# Editing a minibinder against an aminoacyl-tRNA deacylase

The starting design is an 88-residue minibinder that sits against a strand of an aminoacyl-tRNA deacylase from Pseudonocardiaceae. Every structure and effect on binding described here is a computational prediction, not a measured result.

Target sequence: MSGATPAQILSAAGVPFATFRHTPIRTHQDVERELGLPTAQLLKTLAFRADGRFVLVSMPMALPANYGRIARAAGVPRARLRRADEEDLAVLGMAPGGISPLTEVADRTVVFHTSVPDMGTVYCGSGRADETIEVAAASLVALVDPVLADVAG

Starting design: MRRRDRLSREEFERLVERLRRRLERLEERYPGVRLELKPEIEEDDGERRSVIRIYIYDKNGKELVILNINPDVFDVESIVEYVEEHLR

This is the structural model for those sequences.
């Protein structure tokens, strides 16, 4: 179920967080230009479909994603992994510029790149293209309980 | 960070009053910002919880950031420290 927003999930878990409003983000390049935030703290989330379930991957913005490693981490054949389209994102309740690892949708696998737990305070998607969440990476890891894997390359 | 049961109404009101006074002192130390404290009740699937929202504005009234804190988890001192981290 996609009922709770990322902010609602954080609130329910008792995790403190900040939100920032900005002009809508459509691409990762927009994030760098619009937010002026430390690049080392930017967390991107990629959304995929694999045979009817979601695969969500969070990793440092600066690192290139490796789809083969993502598929392996998620336990799916690479041929079955496709980028989520806008209709898929609507099921998650997320805009393309606001993809977040925080969801209550049941049929999902969430993968964090191995370096994410050590990033300190991070900036990640809120579900909205015009809003960014600031939160401790350790809190995200504890709350999400993701598969940790090297997905860069 | 300590976990505890939900605050009673009386405890919550006392926390809000103390927090309001502390935020006023922060505004005095950081004259370039204004702080607005909004204690709120959120409903999620029929369950209610208290949320402390603190809005930070610049001197022109532009909203800079909104802080979201669970008062059942964090005490006044911790909330003030979190706010001040965003004022430096």
């Amino acid at each position: 179920m996609s009922g709770a927003t990322p902010a609602q999930i954080l609130s329910a878990a008792g995790v403190p967080f900040a939100t920032f409003r900005h002009t809508p983000i459509r691409t990762h390049q927009d994030v760098e230009r619009e937010l002026g935030l430390p690049t080392a703290q930017l967390l991107k989330t990629l959304a995929f479909r694999a045979d009817g379930r979601f695969v969500l991957v969070s990793m440092p913005m600066a690192l290139p994603a490796n789809y083969g490693r993502i598929a392996r981490a998620a336990g799916v054949p690479r041929a079955r992994l496709r980028r989520a389209d806008e209709e898929d994102l609507a099921v998650l309740g997320m805009a393309p510029g606001g993809i977040s690892p925080l969801t209550e949708v049941a049929d999902r696998t969430v993968v964090f790149h191995t370096s994410v737990p050590d990033m300190g305070t991070v900036y990640c998607g809120s579900g909205r293209a015009d809003e960014t969440i600031e939160v401790a990476a350790a809190s995200l890891v504890a709350l999400v309980d993701p598969v940790l894997a090297d997905v860069a390359g | 960070m300590r976990r505890r049961d939900r605050l009673s109404r009386e405890e919550f009101e006392r926390l809000v009053e103390r927090l309001r006074r502390r935020l006023e002192r922060l505004e005095e130390r950081y004259p370039g910002v204004r702080l607005e404290l909004k204690p709120e009740i959120e409903e999620d699937d029929g369950e209610r919880r208290s949320v402390i929202r603190i809005y930070i504005y610049d001197k022109n009234g532009k909203e800079l950031v909104i802080l979201n804190i669970n008062p059942d988890v964090f005490d006044v001192e911790s909330i003030v420290e979190y706010v001040e981290e965003h004022l430096r």

The binder's third strand pairs with the target's strand, with backbone hydrogen bonds from binder Ile66 to target Thr19 and from binder Asn68 to target Phe17. The binder's second helix reaches target Pro16, Phe17 and Glu134, while its second strand meets a target helix at Ala12.

Each variant is compared with the parent sequence, meaning the best design so far. All edits are in the binder.

## 1. p.Asn68His

Asn68, in the third strand, packs on target Phe17 and hydrogen-bonds to its backbone. The edit seems to enhance predicted affinity, and the variant becomes the parent sequence. Histidine keeps the backbone pairing, extends its packing to target Ala18 and Thr19, and hydrogen-bonds to Thr19. Its compact, polar ring probably suits a surface that offers both packing and a hydroxyl group.

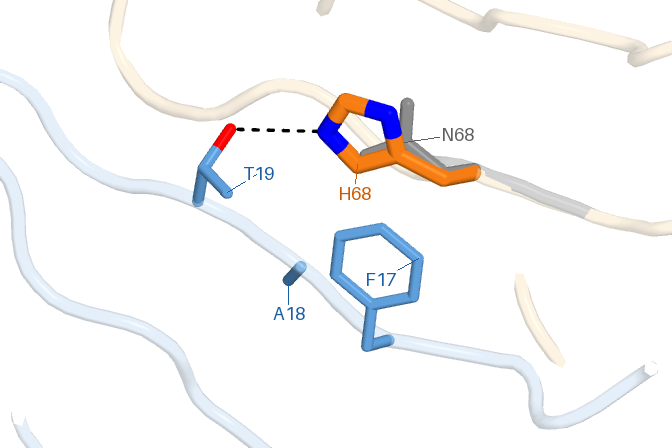
The p.Asn68His edit beside target Phe17, Ala18 and Thr19, with the old side chain gray, the new one orange and target residues blue. Each close-up shows one of several predicted models, with close polar atoms joined by dashes; the text goes by what most predictions agree on, which may be fewer bonds.

## 2. p.Ile69Asp

Ile69, also in the third strand, has no steady contact with the target. The p.Ile69Asp variant's predicted grip is far looser than before, and no reliable bound arrangement emerges. Isoleucine may support the binder's own fold, which a charged side chain with a weak preference for strands could disturb.

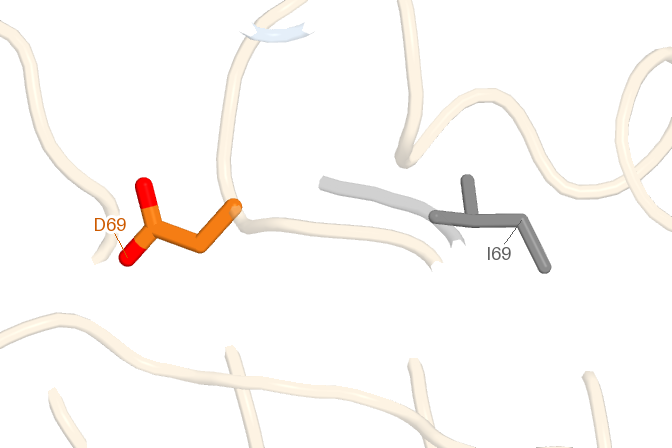
The p.Ile69Asp edit, overlaid on the parent's pose, with no target residue near enough to draw.

## 3. p.Tyr82Val

Tyr82, in the second helix, packs on target Pro16 and Phe17 and hydrogen-bonds to the Phe17 backbone. After p.Tyr82Val, the binder is predicted to bind much more loosely. Valine makes no lasting target contact, and binder Arg49 loses its packing on target Ser11. The small side chain probably cannot span the gap.

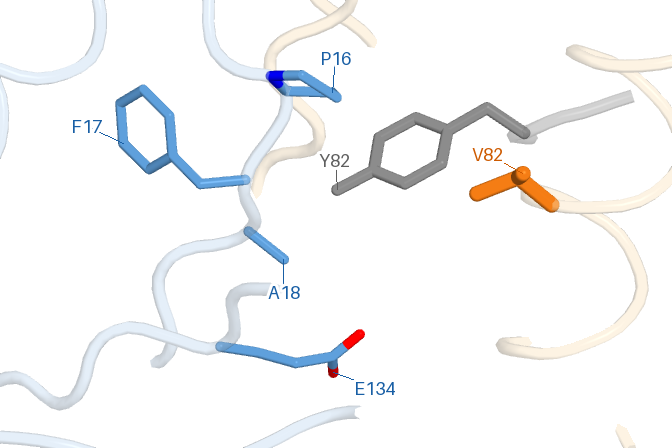
The p.Tyr82Val edit with target Pro16, Phe17, Ala18 and Glu134.

## 4. p.Tyr82Lys

Here lysine replaces the same tyrosine that lies against target Pro16 and Phe17. The edit seems to diminish predicted affinity sharply. Lysine reaches Pro16 but loses both the packing and the hydrogen bond at Phe17. Length alone appears insufficient, perhaps because a flexible, charged chain lacks a ring's broad face.

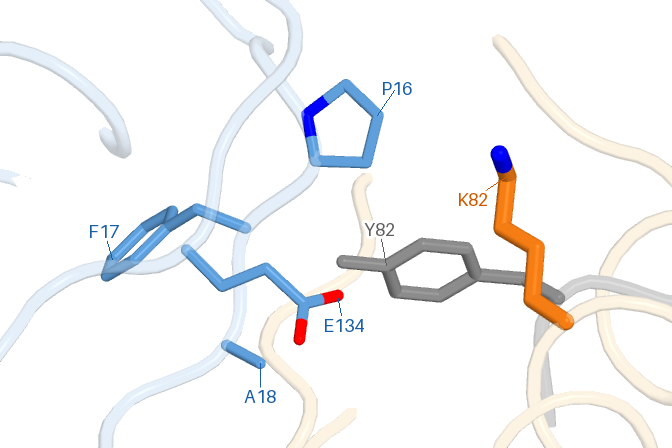
The p.Tyr82Lys edit with target Pro16, Phe17, Ala18 and Glu134.

## 5. p.Val65Ala/p.Ile66Leu/p.Phe74Gln

In the third strand, Val65 packs on target Ala18 and Phe20, and Ile66 pairs with target Thr19. Phe74, in a loop, rests on target Pro16. This variant's computed grip is looser than before.

The new residues keep these contacts except that from position 65 to Ala18. Binder Asn70 gains a hydrogen bond to the target Gly14 backbone, but binder His68 leaves Ala18, and binder Arg49 leaves target Ser11 and Ala12. Reduced packing may be the cause, though no single edit can be blamed.

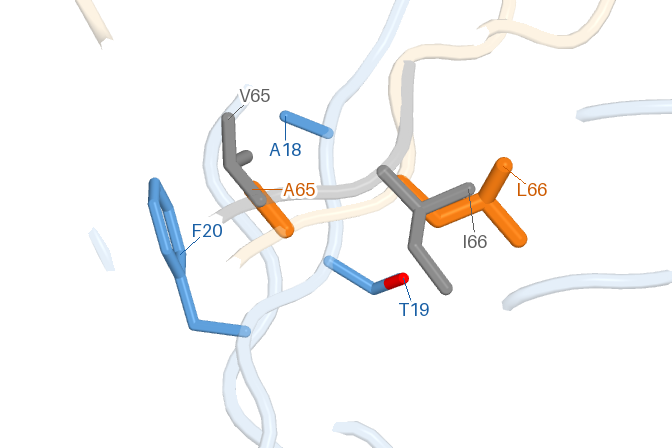
The p.Val65Ala and p.Ile66Leu edits with target Ala18, Thr19 and Phe20.

## 6. p.Val65Leu

Val65, which lies against target Ala18 and Phe20, now changes alone. After p.Val65Leu, the binder is expected to bind about as before, so the parent sequence stays. Leucine only grazes target Ala18, Thr19 and Phe20, which suggests that close packing here is not essential.

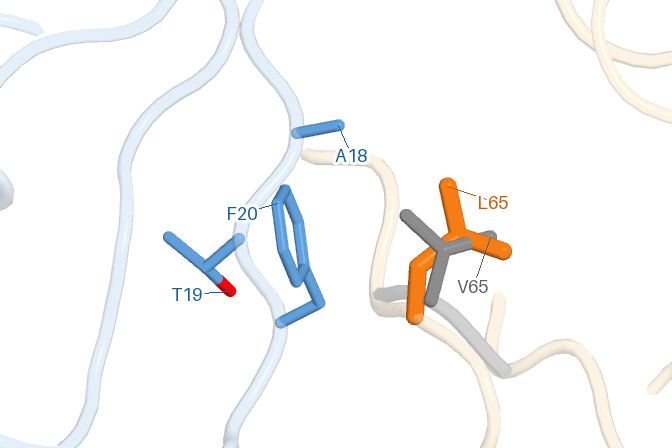
The p.Val65Leu edit with target Ala18, Thr19 and Phe20.

## 7. p.His86Ala

His86, in the second helix, hydrogen-bonds to target Glu134. The edit seems to diminish modelled affinity greatly. Alanine has no polar side chain to offer the carboxylate and makes no stable target contact. The lost bond probably helps anchor this end of the helix.

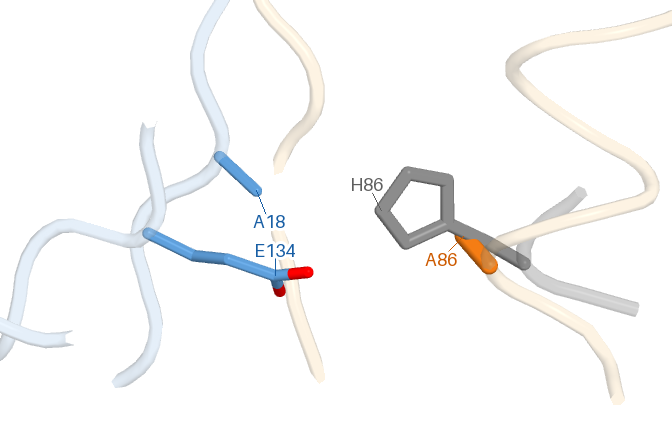
The p.His86Ala edit with target Ala18 and Glu134.

## 8. p.Val65Tyr/p.Ile66Phe/p.His68Tyr

Val65 packs on target Ala18 and Phe20, Ile66 pairs with target Thr19, and His68 contacts the target from Phe17 to Thr19. This variant's predicted grip is much looser than before, and its placement on the target is uncertain. Three large rings may crowd the paired strands, but their separate effects are unknown.

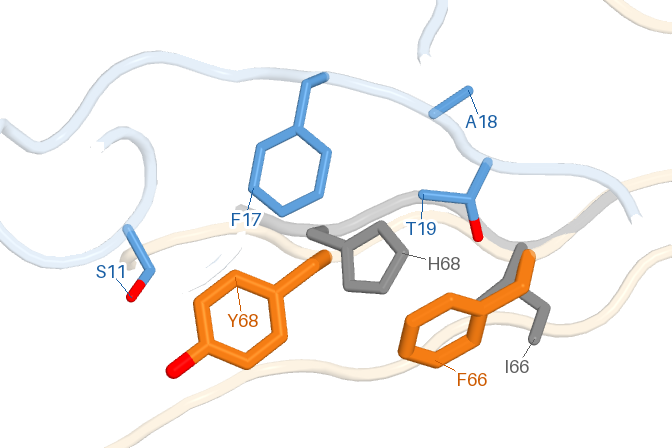
The p.Ile66Phe and p.His68Tyr edits with target Ser11, Phe17, Ala18 and Thr19.

## 9. p.Arg49Phe/p.Ile66Val/p.Val73Ala

In the parent sequence, Arg49 of the second strand packs on target Ser11 and Ala12 and hydrogen-bonds to the target Gln8 backbone. Ile66 pairs with target Thr19, and the loop residue Val73 brushes target Gly14. After these edits, the binder is predicted to bind tighter, and all three are carried forward.

Phe49 keeps the packing without the hydrogen bond, while Val66 and Ala73 retain their predecessors' contacts. Binder Asn70 gains a hydrogen bond to the Ser11 backbone, and binder Asp44 now packs on Ala12, though close to the similarly charged target Glu104. A flat ring may suit the helix's small side chains, but the gain belongs to the edits as a group.

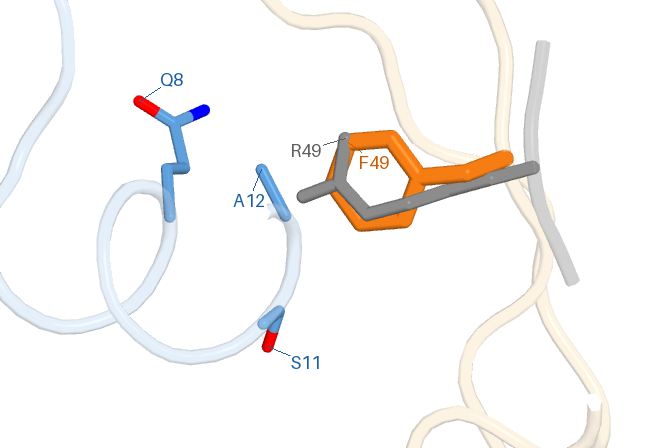
The p.Arg49Phe edit with target Gln8, Ser11 and Ala12.

## 10. p.Val66Ala/p.His68Lys/p.Phe74Arg

Val66 and His68 pair with target Thr19 and Phe17, respectively, and Phe74 covers target Pro16. These edits seem to diminish predicted affinity severely. The modelling yields no dependable complex. Alanine may weaken the strand, and flexible, charged chains may replace the rings poorly, but these effects cannot be separated.

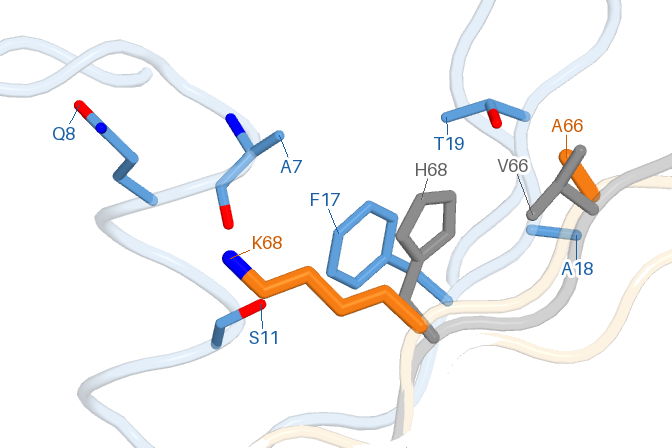
The p.Val66Ala and p.His68Lys edits, overlaid on the parent's pose, with target Ala7, Gln8, Ser11 and Phe17 to Thr19.

## 11. p.His68Tyr

His68 packs along target Phe17, Ala18 and Thr19 and hydrogen-bonds to Thr19. The p.His68Tyr variant's modelled grip is far looser than before. Tyrosine keeps the backbone pairing but loses the Ala18 packing and the Thr19 bond.

Binder Asn70 also loses its bond to target Ser11, and binder Tyr82 loses its Phe17 packing and a bond it makes to the Ala18 backbone in the parent sequence. The larger ring probably shifts the surrounding interface.

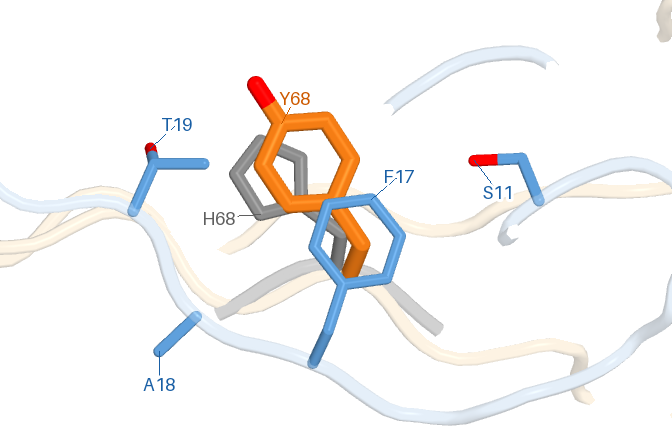
The p.His68Tyr edit with target Ser11, Phe17, Ala18 and Thr19.

## 12. p.Asp5Asn

Asp5, in a loop near the binder's amino terminus, has no steady target contact. After p.Asp5Asn, the binder is expected to bind much as before, and the edit is not kept. Asparagine makes no lasting contact either, so this charge probably matters little.

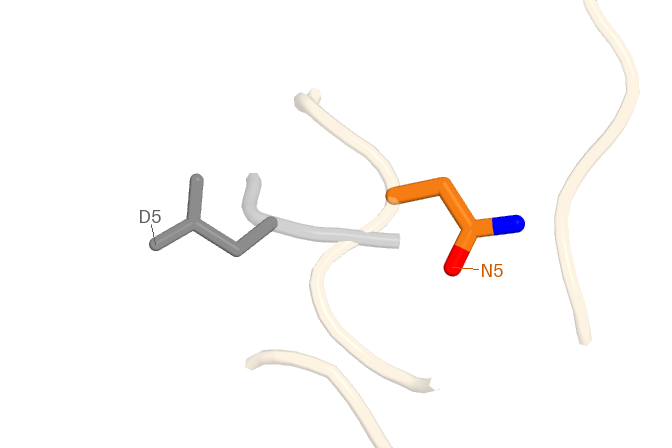
The p.Asp5Asn edit, with no target residue near enough to draw.

## 13. p.Val65Pro

In the current parent sequence, Val65 packs on target Phe20. The edit seems to diminish computed affinity substantially. Proline still touches Phe20, but binder Tyr82 loses its bond to the target Ala18 backbone. Since leucine was tolerated with little contact, the likely problem is proline's constrained backbone, right beside the pairing residue Val66.

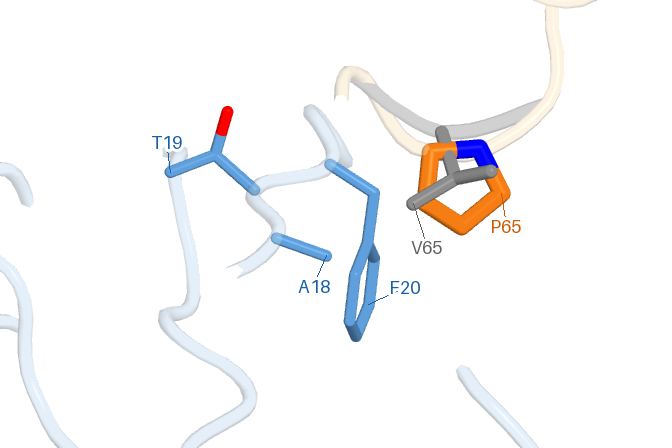
The p.Val65Pro edit with target Ala18, Thr19 and Phe20.

## 14. p.Val66Tyr

Val66 meets target Thr19 through a backbone hydrogen bond. The p.Val66Tyr variant's predicted grip is much looser than before, and no trustworthy pose is found. Isoleucine and valine both branch next to the backbone and favor strands, whereas a bulky ring may not fit the local structure.

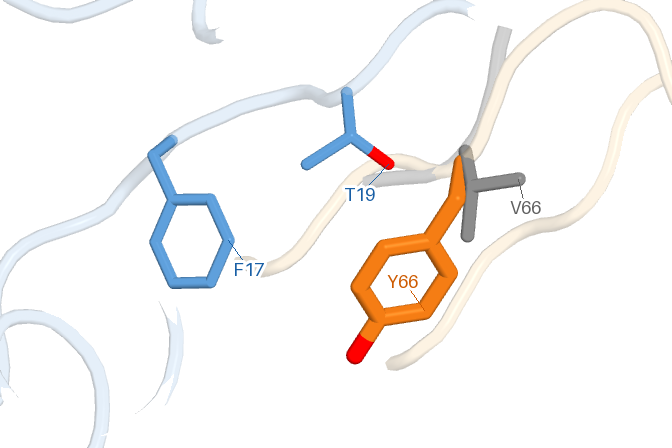
The p.Val66Tyr edit with target Phe17 and Thr19.

## 15. p.Phe49Met/p.Glu63Asp/p.Tyr82Leu

Phe49 packs on target Ser11 and Ala12, and the loop residue Glu63 skims target Arg21. Tyr82 packs on target Pro16 and Phe17 and bonds to the backbone of Phe17 and Ala18. After these edits, the binder is predicted to bind far more loosely.

Met49 retains only Ala12, Leu82 retains only Pro16, and Asp63 has no stable contact. Binder His86 gains packing on target Glu134, while binder Asn70 loses its Ser11 bond. The result fits the earlier losses at position 82, although any of these edits could contribute.

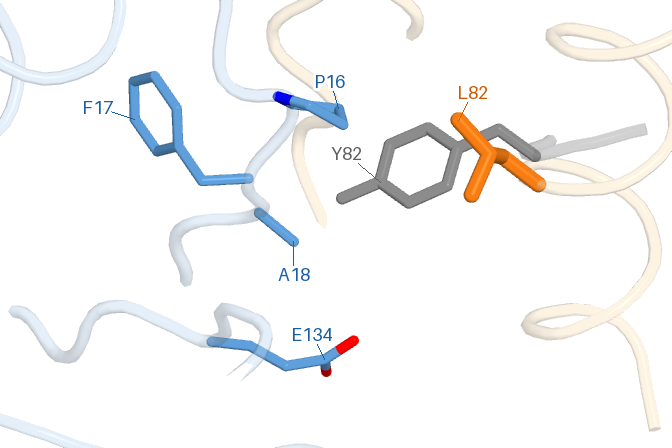
The p.Tyr82Leu edit with target Pro16, Phe17, Ala18 and Glu134.

## 16. p.Arg4Met

Arg4, in the amino-terminal loop, makes no lasting contact with the target. The edit seems to leave predicted affinity intact, and the parent sequence stays. Methionine does not engage the target either, which probably explains the indifference.

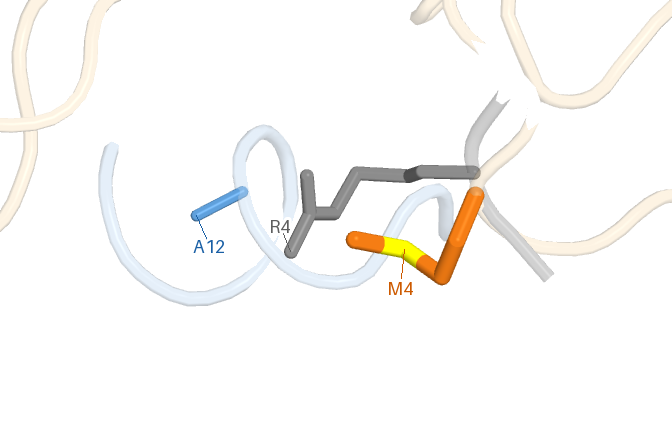
The p.Arg4Met edit with target Ala12.

## 17. p.Tyr82Phe

Tyr82 lays its ring on target Pro16 and Phe17 and hydrogen-bonds to the target backbone. The p.Tyr82Phe variant's computed grip is no tighter or looser than before, so tyrosine stays. Phenylalanine keeps the packing and gives up the hydrogen bonds. Set beside the valine and lysine variants, this suggests that the ring matters much more than the hydroxyl.

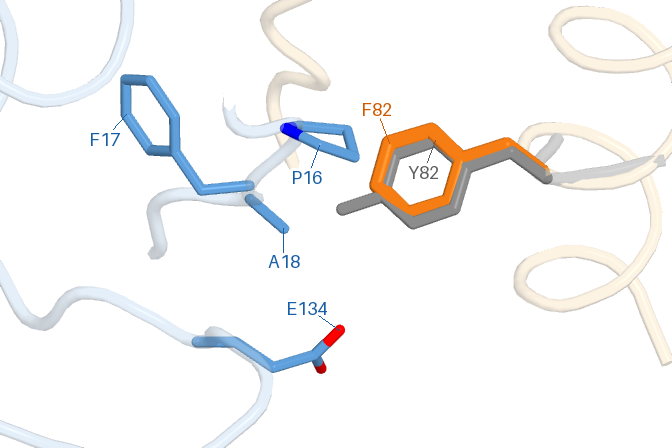
The p.Tyr82Phe edit with target Pro16, Phe17, Ala18 and Glu134.

## 18. p.Asp44Ala

Asp44, in the first strand, packs on target Ala12 and lies near the negatively charged target Glu104. After p.Asp44Ala, the binder is predicted to bind tighter, and the edit is kept.

Ala44 packs on target Ala4 and Gln8. Binder Glu42 gains a hydrogen bond to Gln8 and binder Phe49 now packs on it, while binder Tyr82 loses its bond to target Ala18. A small, neutral side chain probably lets this strand settle against the target helix. Any relief of repulsion seems partial, because binder Asp45 now approaches Glu104.

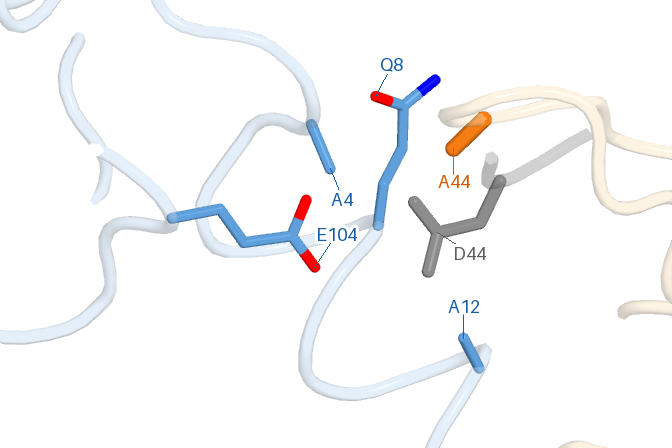
The p.Asp44Ala edit with target Ala4, Gln8, Ala12 and Glu104.

## What the target wants from a binder

The best design overall carries p.Asp44Ala/p.Arg49Phe/p.Ile66Val/p.Asn68His/p.Val73Ala. It is predicted to bind far better than the starting design, with a confidently modelled interface.

Final design: MRRRDRLSREEFERLVERLRRRLERLEERYPGVRLELKPEIEEADGERFSVIRIYIYDKNGKELVVLHINPDAFDVESIVEYVEEHLR

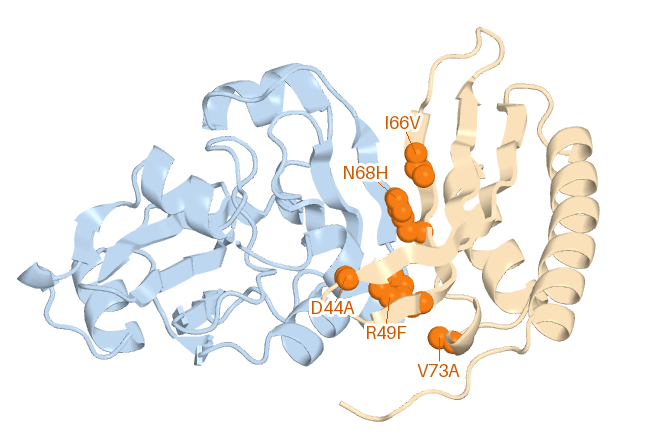
The final complex, with the target pale blue, the binder pale orange and side chains that differ from the start as orange spheres.

The predictions favor a regular binder strand paired with target Phe17 and Thr19. Binder position 66 suits valine or isoleucine, and position 68 suits histidine, which both packs and hydrogen-bonds. Position 65 accepts valine or leucine. On the second helix, they favor tyrosine or phenylalanine at position 82, against target Pro16 and Phe17, and histidine at position 86, bonded to target Glu134.

Facing the target helix, the predictions favor alanine over aspartate at binder position 44, near target Glu104. Phenylalanine at position 49 also appears to fit, though it was never introduced alone. Binder positions 4 and 5 seem to matter little.

In this binder, the predictions argue against proline at 65, tyrosine at 66 or 68, aspartate at 69, and loss of the ring at 82 or the hydrogen-bonding side chain at 86.